Client: What is the target?

Consultant: A DUF4367 domain-containing protein from Bacillota, possibly just one domain of it. The site is a set of strands and their neighboring loops.

Client: Here is the target sequence: MIVKDQEKLNDYTCFKVILPQYLPEGYEFDRAEFYKGENGVVKDSKYIDLYFVNKETGKQIFMQQRFADEETAYSMSTGDKIEKVKINGVDAVISDGGNIDWENNGVLYSMHMHGKDISRSEIIKAAESVK

And the starting minibinder: QIYRMSKGNGHIPFPPTLNDPEVQEDFIRSFRNMTPEERALLAANFEAYIAYLKRNRPDVPPEKIAALEALLAELREILAQ

Modelled complex:
């Protein structure tokens, strides 16, 4: 299910969806995607997939938010270099491949900023703007 | 490298942009930089993700599933090296 109205995202989740207030230049909210339940209805979803698109380049930033519990928590593997950083006072993991992952207020955040033009400082700024 | 975002059995948040050739190239490069043990774990998690999509996401187009399966086959060829 695709939702383009960012004002309606919380109608479908069991948690509060918080969009980044900062994105790199040219990127804007494009859509959210939800997994359909067994009955084809999306209600109280533990997941939301968010897409931010640069209309000039067609490049995308992907973000997933999850209600944090034993069903949703994950392990990550990467061949990229990782580093622990603070995002709004909580520990986060950032990779030199453009990924950043953190947990805050019972929500798991995973943001994938694919592109050589997106700096480490821009990734951190976008993540810190989710508050 | 392996890191955990809490104790749980959740699927890795593989980006849906893996169908983009530029994203795939970076993903494969990252995979080649892993240890054999890390590669085996990621390939197993990626296979489990595809199985989850087939079982729980009938709205995913078959051509997207086929593309993910082709990528898994490539990862397995690298793993066998």
């Amino acid at each position: 299910m695709i939702v383009k109205d960012q004002e309606k995202l919380n109608d479908y989740t069991c948690f509060k969806v918080i969009l980044p207030q900062y994105l790199p230049e040219g990127y804007e909210f494009d859509r959210a995607e939800f997994y359909k339940g067994e009955n084809g209805v999306v209600k109280d979803s533990k997941y939301i997939d968010l897409y931010f698109v640069n209309k000039e380049t067609g490049k995308q930033i992907f973000m997933q938010q999850r209600f944090a519990d034993e069903e949703t928590a994950y392990s990550m593997s990467t061949g990229d270099k990782i580093e622990k950083v603070k995002i709004n006072g909580v520990d986060a993991v950032i990779s030199d491949g453009g990924n950043i992952d953190w947990e805050n207020n019972g929500v798991l955040y995973s943001m994938h900023m694919h592109g050589k033009d997106i700096s480490r400082s821009e990734i951190i700024k976008a993540a810190e703007s989710v508050k | 490298q392996i890191y955990r975002m809490s104790k749980g059995n959740g699927h890795i948040p593989f980006p849906p942009t893996l169908n983009d050739p530029e994203v795939q190239e970076d993903f494969i490069r990252s995979f080649r930089n892993m240890t054999p043990e890390e590669r085996a774990l990621l390939a197993a998690n990626f296979e489990a993700y595809i199985a989850y999509l087939k079982r729980n996401r009938p709205d995913v187009p078959p051509e997207k599933i086929a593309a993910l399966e082709a990528l898994l086959a490539e990862l397995r060829e690298i793993l066998a090296q």

How are swaps judged?

Consultant: Structures and outcomes alike are computed, not measured, with each swap's effect inferred from how a predicted interface scores. Each round is compared with the incumbent, the best design so far.

Client: What do Y3L and P16I do?

Consultant: Tyr3, on the binder's strand, pairs backbones with target Met76, packs against Met76, Ile82, Val93 and Asp101, and hydrogen-bonds to Asp101. Binder loop residue Pro16 rests on target Tyr51 and Phe62. The pair is predicted to diminish binding sharply and is dropped. No reliable placement emerges, and either swap could be responsible.

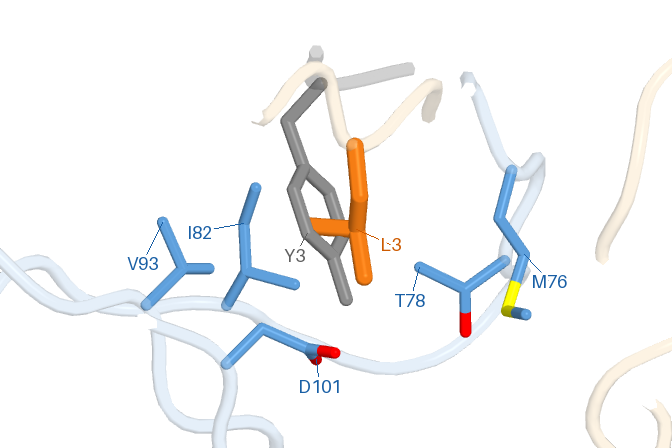
Y3L near target Met76, Ile82, Val93 and Asp101, with the old side chain gray, the new one orange and the target blue. In every panel, a dashed line is a polar contact in that particular model; the text goes by what most predictions agree on, which may be fewer bonds.

Client: And N9Y with V23Q?

Consultant: Binder loop residue Asn9 makes backbone hydrogen bonds to target Glu70 and Ala73, while Val23, in the binder's first helix, touches target His114. This variant is far inferior by the score and is discarded. Its position is too uncertain for contacts to explain why.

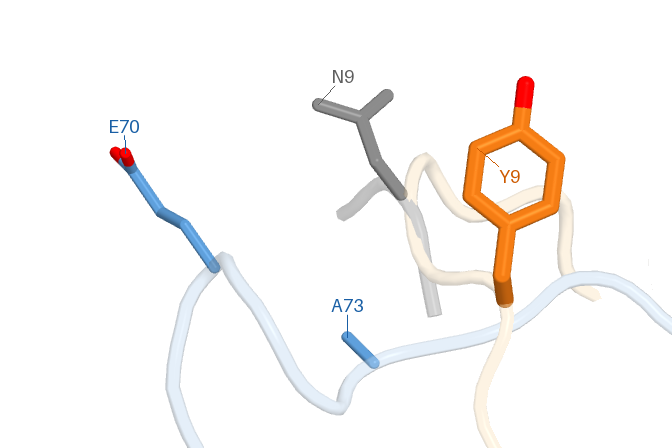
N9Y overlaid on the earlier pose, beside target Glu70 and Ala73.

Client: What about Y3K with P16I?

Consultant: These replace the same two binder rings, on target Met76 and Phe62 respectively. Predicted binding is much weaker, so the start stays. Again there is no trustworthy pose, and since both attempts include P16I, Tyr3's role isn't isolated.

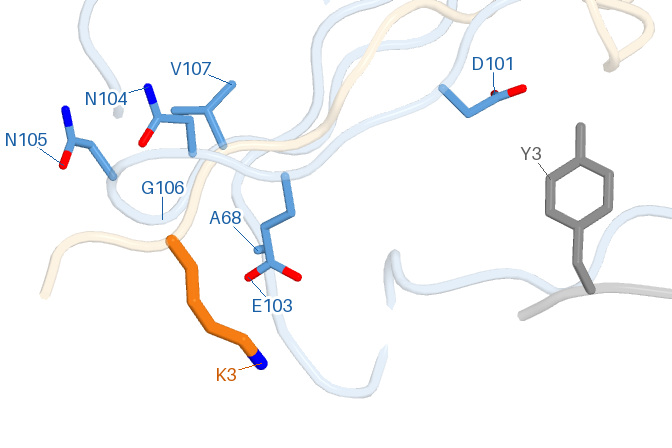
Y3K overlaid on the earlier pose, near target Asp101 and Glu103.

Client: Q1G and S6G?

Consultant: Binder Gln1 pairs backbones with target Thr78 and touches Ile82; binder loop residue Ser6 hydrogen-bonds to target Glu103. The swaps are predicted to be harmless, but aren't kept. Both side-chain contacts go while the backbone bond survives, suggesting that the strand pairing matters more.

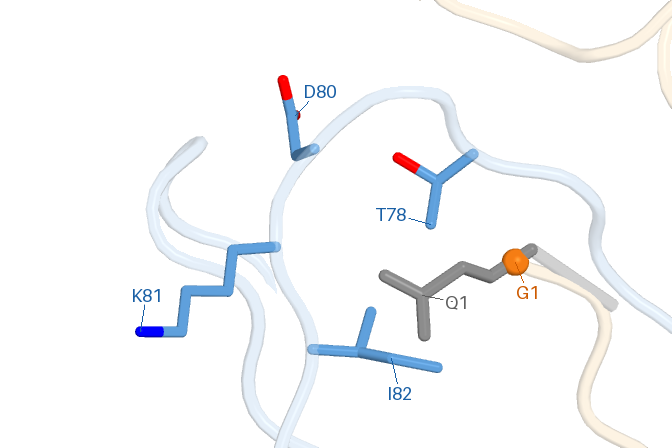
Q1G beside target Thr78 and Ile82.

Client: E22D and R57Y?

Consultant: Glu22, in the binder's first helix, grazes target His114, and binder loop residue Arg57 lies against target Tyr35. The score hardly moves, and the incumbent stands. Asp22 has no steady contact, while Tyr57 reaches target Tyr35, Gly37 and Tyr47. The pose shifts and backbone bonds from binder Asn9 and Gly10 disappear, perhaps offsetting the gains.

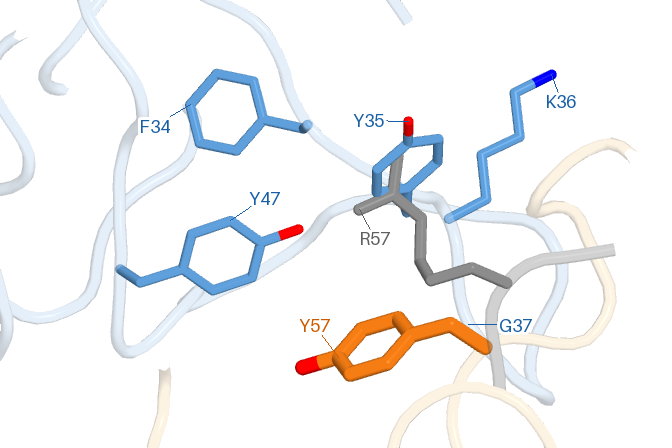
R57Y near target Tyr35, Gly37 and Tyr47.

Client: I12M and L42H?

Consultant: Binder loop residue Ile12 sits on target Met76, and Leu42, in the binder's second helix, only brushes target Ser77. Together they are predicted to boost binding greatly, giving a new incumbent. Met12 still touches Met76, while His42 packs against Ser77 and hydrogen-bonds to its side chain and backbone. A polar partner plausibly suits serine better than leucine does, though neither swap is tested alone.

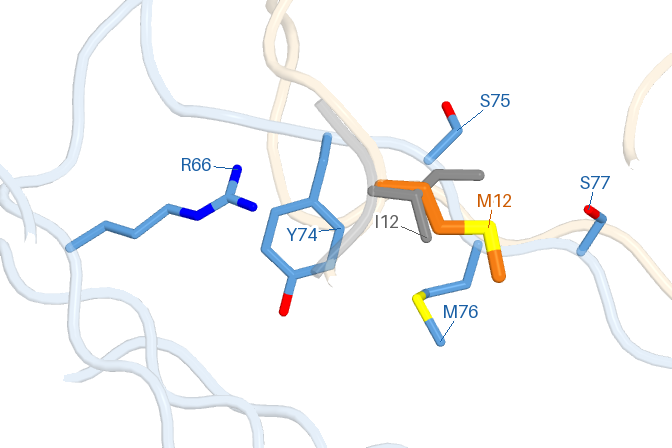
I12M beside target Met76 and Ser77.

Client: I2L with Y3N?

Consultant: On the binder's strand, Ile2 skims target Met76 and Ser77, and Tyr3 spans Met76, Ile82, Val93 and Asp101. The pair is predicted to be very harmful and is rejected. Leu2 now meets target Val93, Asn3 makes little contact, and binder positions 1, 3 and 5 lose their backbone pairing. Asparagine may be too small and polar to anchor the strand, though I2L could contribute.

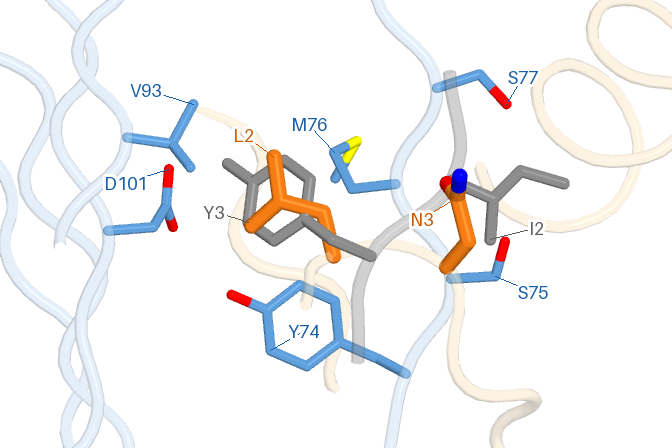
Y3N and I2L near target Met76, Val93 and Asp101, with the old binder overlaid on the new pose.

Client: S30P on its own?

Consultant: Ser30, in the binder's first helix, hydrogen-bonds to target Thr78, Asp80 and the backbone of Gly79. The variant is predicted to bind far more weakly, so serine stays. Pro30 merely rests against Gly79 and Asp80. It has no hydroxyl to make those bonds and may also distort the helix.

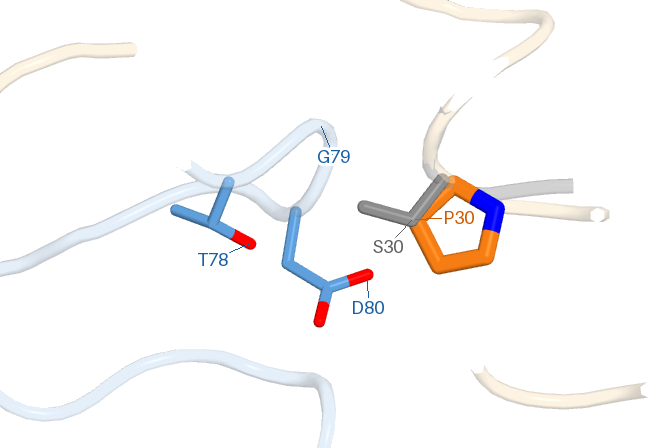
S30P beside target Thr78, Gly79 and Asp80.

Client: M34I?

Consultant: Met34, in the loop after that helix, covers target Thr78 and Gly79. The swap is far inferior by the score and is left behind. Ile34 reaches only Gly79, binder Ser30 loses its bond to Thr78, and binder Asn33 leaves Gly79. A shorter, branched side chain probably fits this turn less well than flexible methionine.

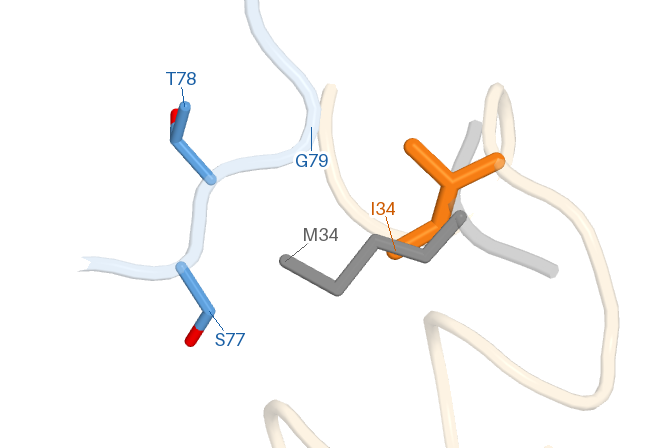
M34I beside target Ser77, Thr78 and Gly79.

Client: M12P and V23G?

Consultant: Binder Met12 touches target Met76, and binder Val23 touches target His114. Predicted binding is about unchanged, so the incumbent remains. Pro12 contacts target Tyr74 and Met76; Gly23 has no steady partner, but binder Thr17 picks up His114. Neither original side chain looks essential.

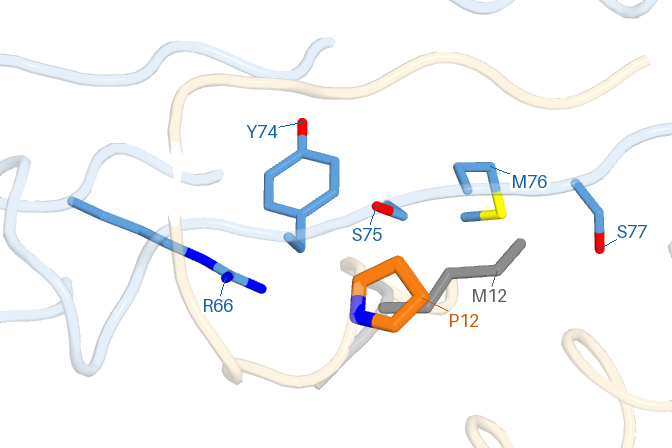
M12P near target Tyr74 and Met76.

Client: What does S6G do alone?

Consultant: In this incumbent, binder Ser6 only grazes target Ala73, Tyr74 and Glu103. The swap is predicted to be helpful and is carried forward. Gly6 just brushes Ala73, so the contacts don't explain the gain. Extra loop flexibility might, though the same swap was neutral alongside Q1G in the starting design.

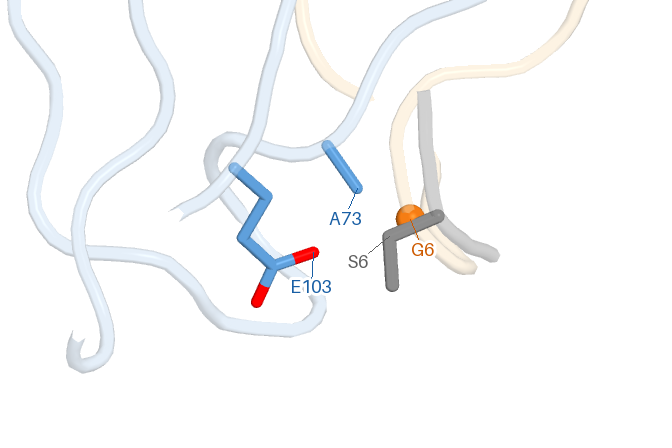
S6G near target Ala73 and Glu103.

Client: H11P and P13F?

Consultant: In the same binder loop, His11 has a backbone-mediated hydrogen bond with target Arg66, and Pro13 lies on target Tyr74, Met76 and Ser110. The result is superior by the score and becomes the incumbent. Phe13 keeps those three partners and adds target Phe62, Gln64 and His112. Both new residues form backbone bonds with target Ser75, while those from binder Asn9 and Gly10 vanish. The larger ring probably fills the surface better, but credit belongs to the pair.

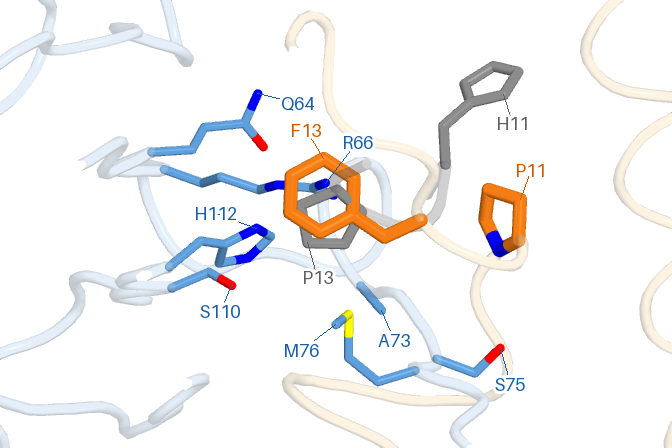
P13F and H11P near target Gln64, Ser75, Met76, Ser110 and His112.

Client: And G6S in this setting?

Consultant: Binder Gly6 has only glancing contact with target Ala73, Glu103 and Leu108. Serine is predicted to diminish binding, so glycine stays. Ser6 packs against Ala73 and Leu108, but binder Lys7 leaves target Asp69 and Glu70, and binder Phe13 leaves target Ser110. Glycine may let this loop settle better.

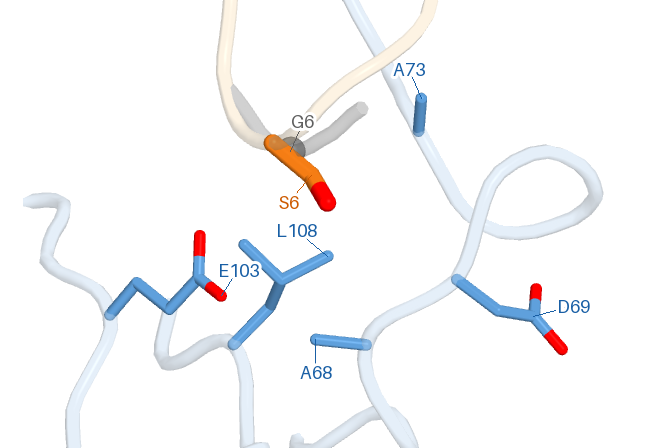
G6S near target Asp69, Ala73 and Leu108.

Client: H42K?

Consultant: Binder His42 packs against and hydrogen-bonds to target Ser77. Lysine is predicted to be harmless, though it isn't adopted. It bonds to Ser77's backbone, suggesting that a hydrogen-bond donor matters more here than the ring.

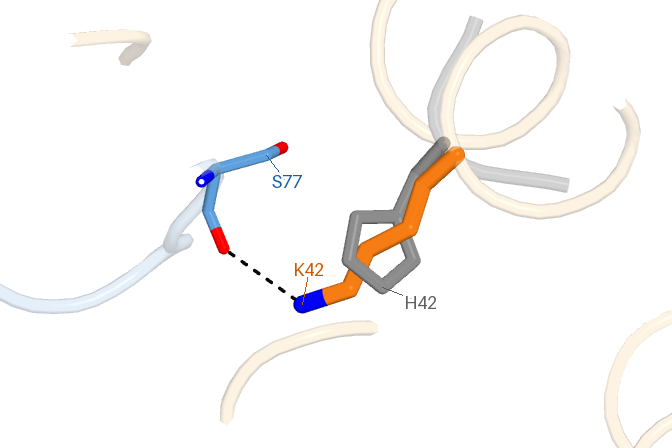
H42K beside target Ser77.

Client: M5F with G6S?

Consultant: Met5, on the binder's strand, pairs backbones with target Tyr74 and packs against Tyr74, Asp101 and Trp102; Gly6 scarcely meets the target. The variant is predicted to bind more weakly and is set aside. Phe5 keeps those contacts and adds target Val93, while binder Lys7 again loses target Glu70. G6S alone was also inferior, so phenylalanine may not be at fault.

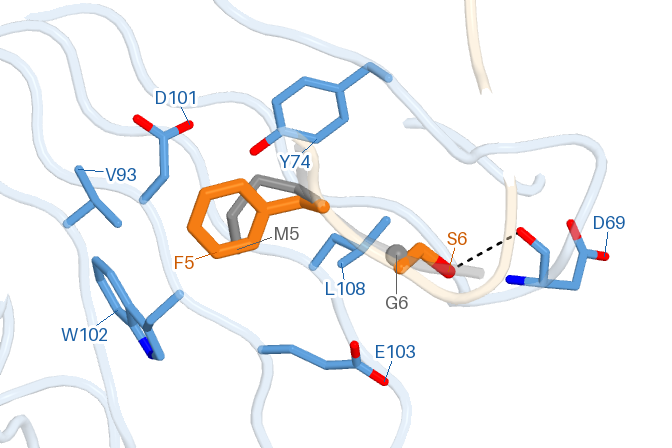
M5F and G6S near target Tyr74, Val93, Trp102 and Leu108.

Client: N33L?

Consultant: Asn33, in the binder's first helix, touches target Gly79. The two designs are about level by the score, so asparagine stays. Leu33 makes the same contact, which apparently doesn't need a polar group.

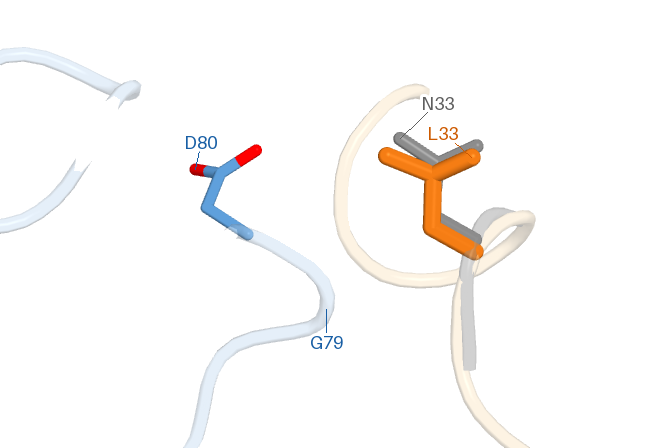
N33L beside target Gly79 and Asp80.

Client: Which design is best overall?

Consultant: The one carrying S6G, H11P, I12M, P13F and L42H, which is far superior to the start by the score and has a confidently predicted interface.

Its sequence: QIYRMGKGNGPMFFPPTLNDPEVQEDFIRSFRNMTPEERALHAANFEAYIAYLKRNRPDVPPEKIAALEALLAELREILAQ

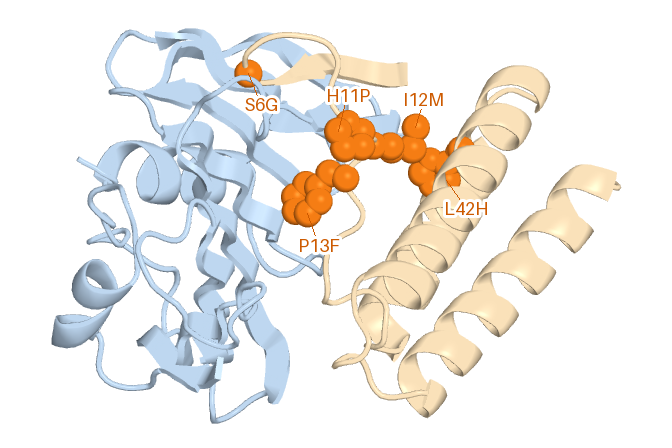
The final complex, target pale blue and binder pale orange, with side chains that differ from the start as orange spheres.

Client: So what does this target want from a binder?

Consultant: The predictions favor a binder strand paired with target Tyr74, Met76 and Thr78, with Tyr3 and Met5 packed alongside. In the following loop they favor glycine at 6, and Pro11 together with aromatic Phe13, which spreads from target Phe62 to His112. Around target Ser77 to Gly79, they favor the binder's small, hydrogen-bonding Ser30, flexible Met34 and a donor such as histidine or lysine at 42. Binder positions 1, 12, 33 and 57 look more tolerant.

They argue against proline at 30, isoleucine at 34 and a return to serine at 6. Replacing binder Tyr3 or Pro16, or combining N9Y with V23Q, also looks risky, although those swaps were only tried in pairs.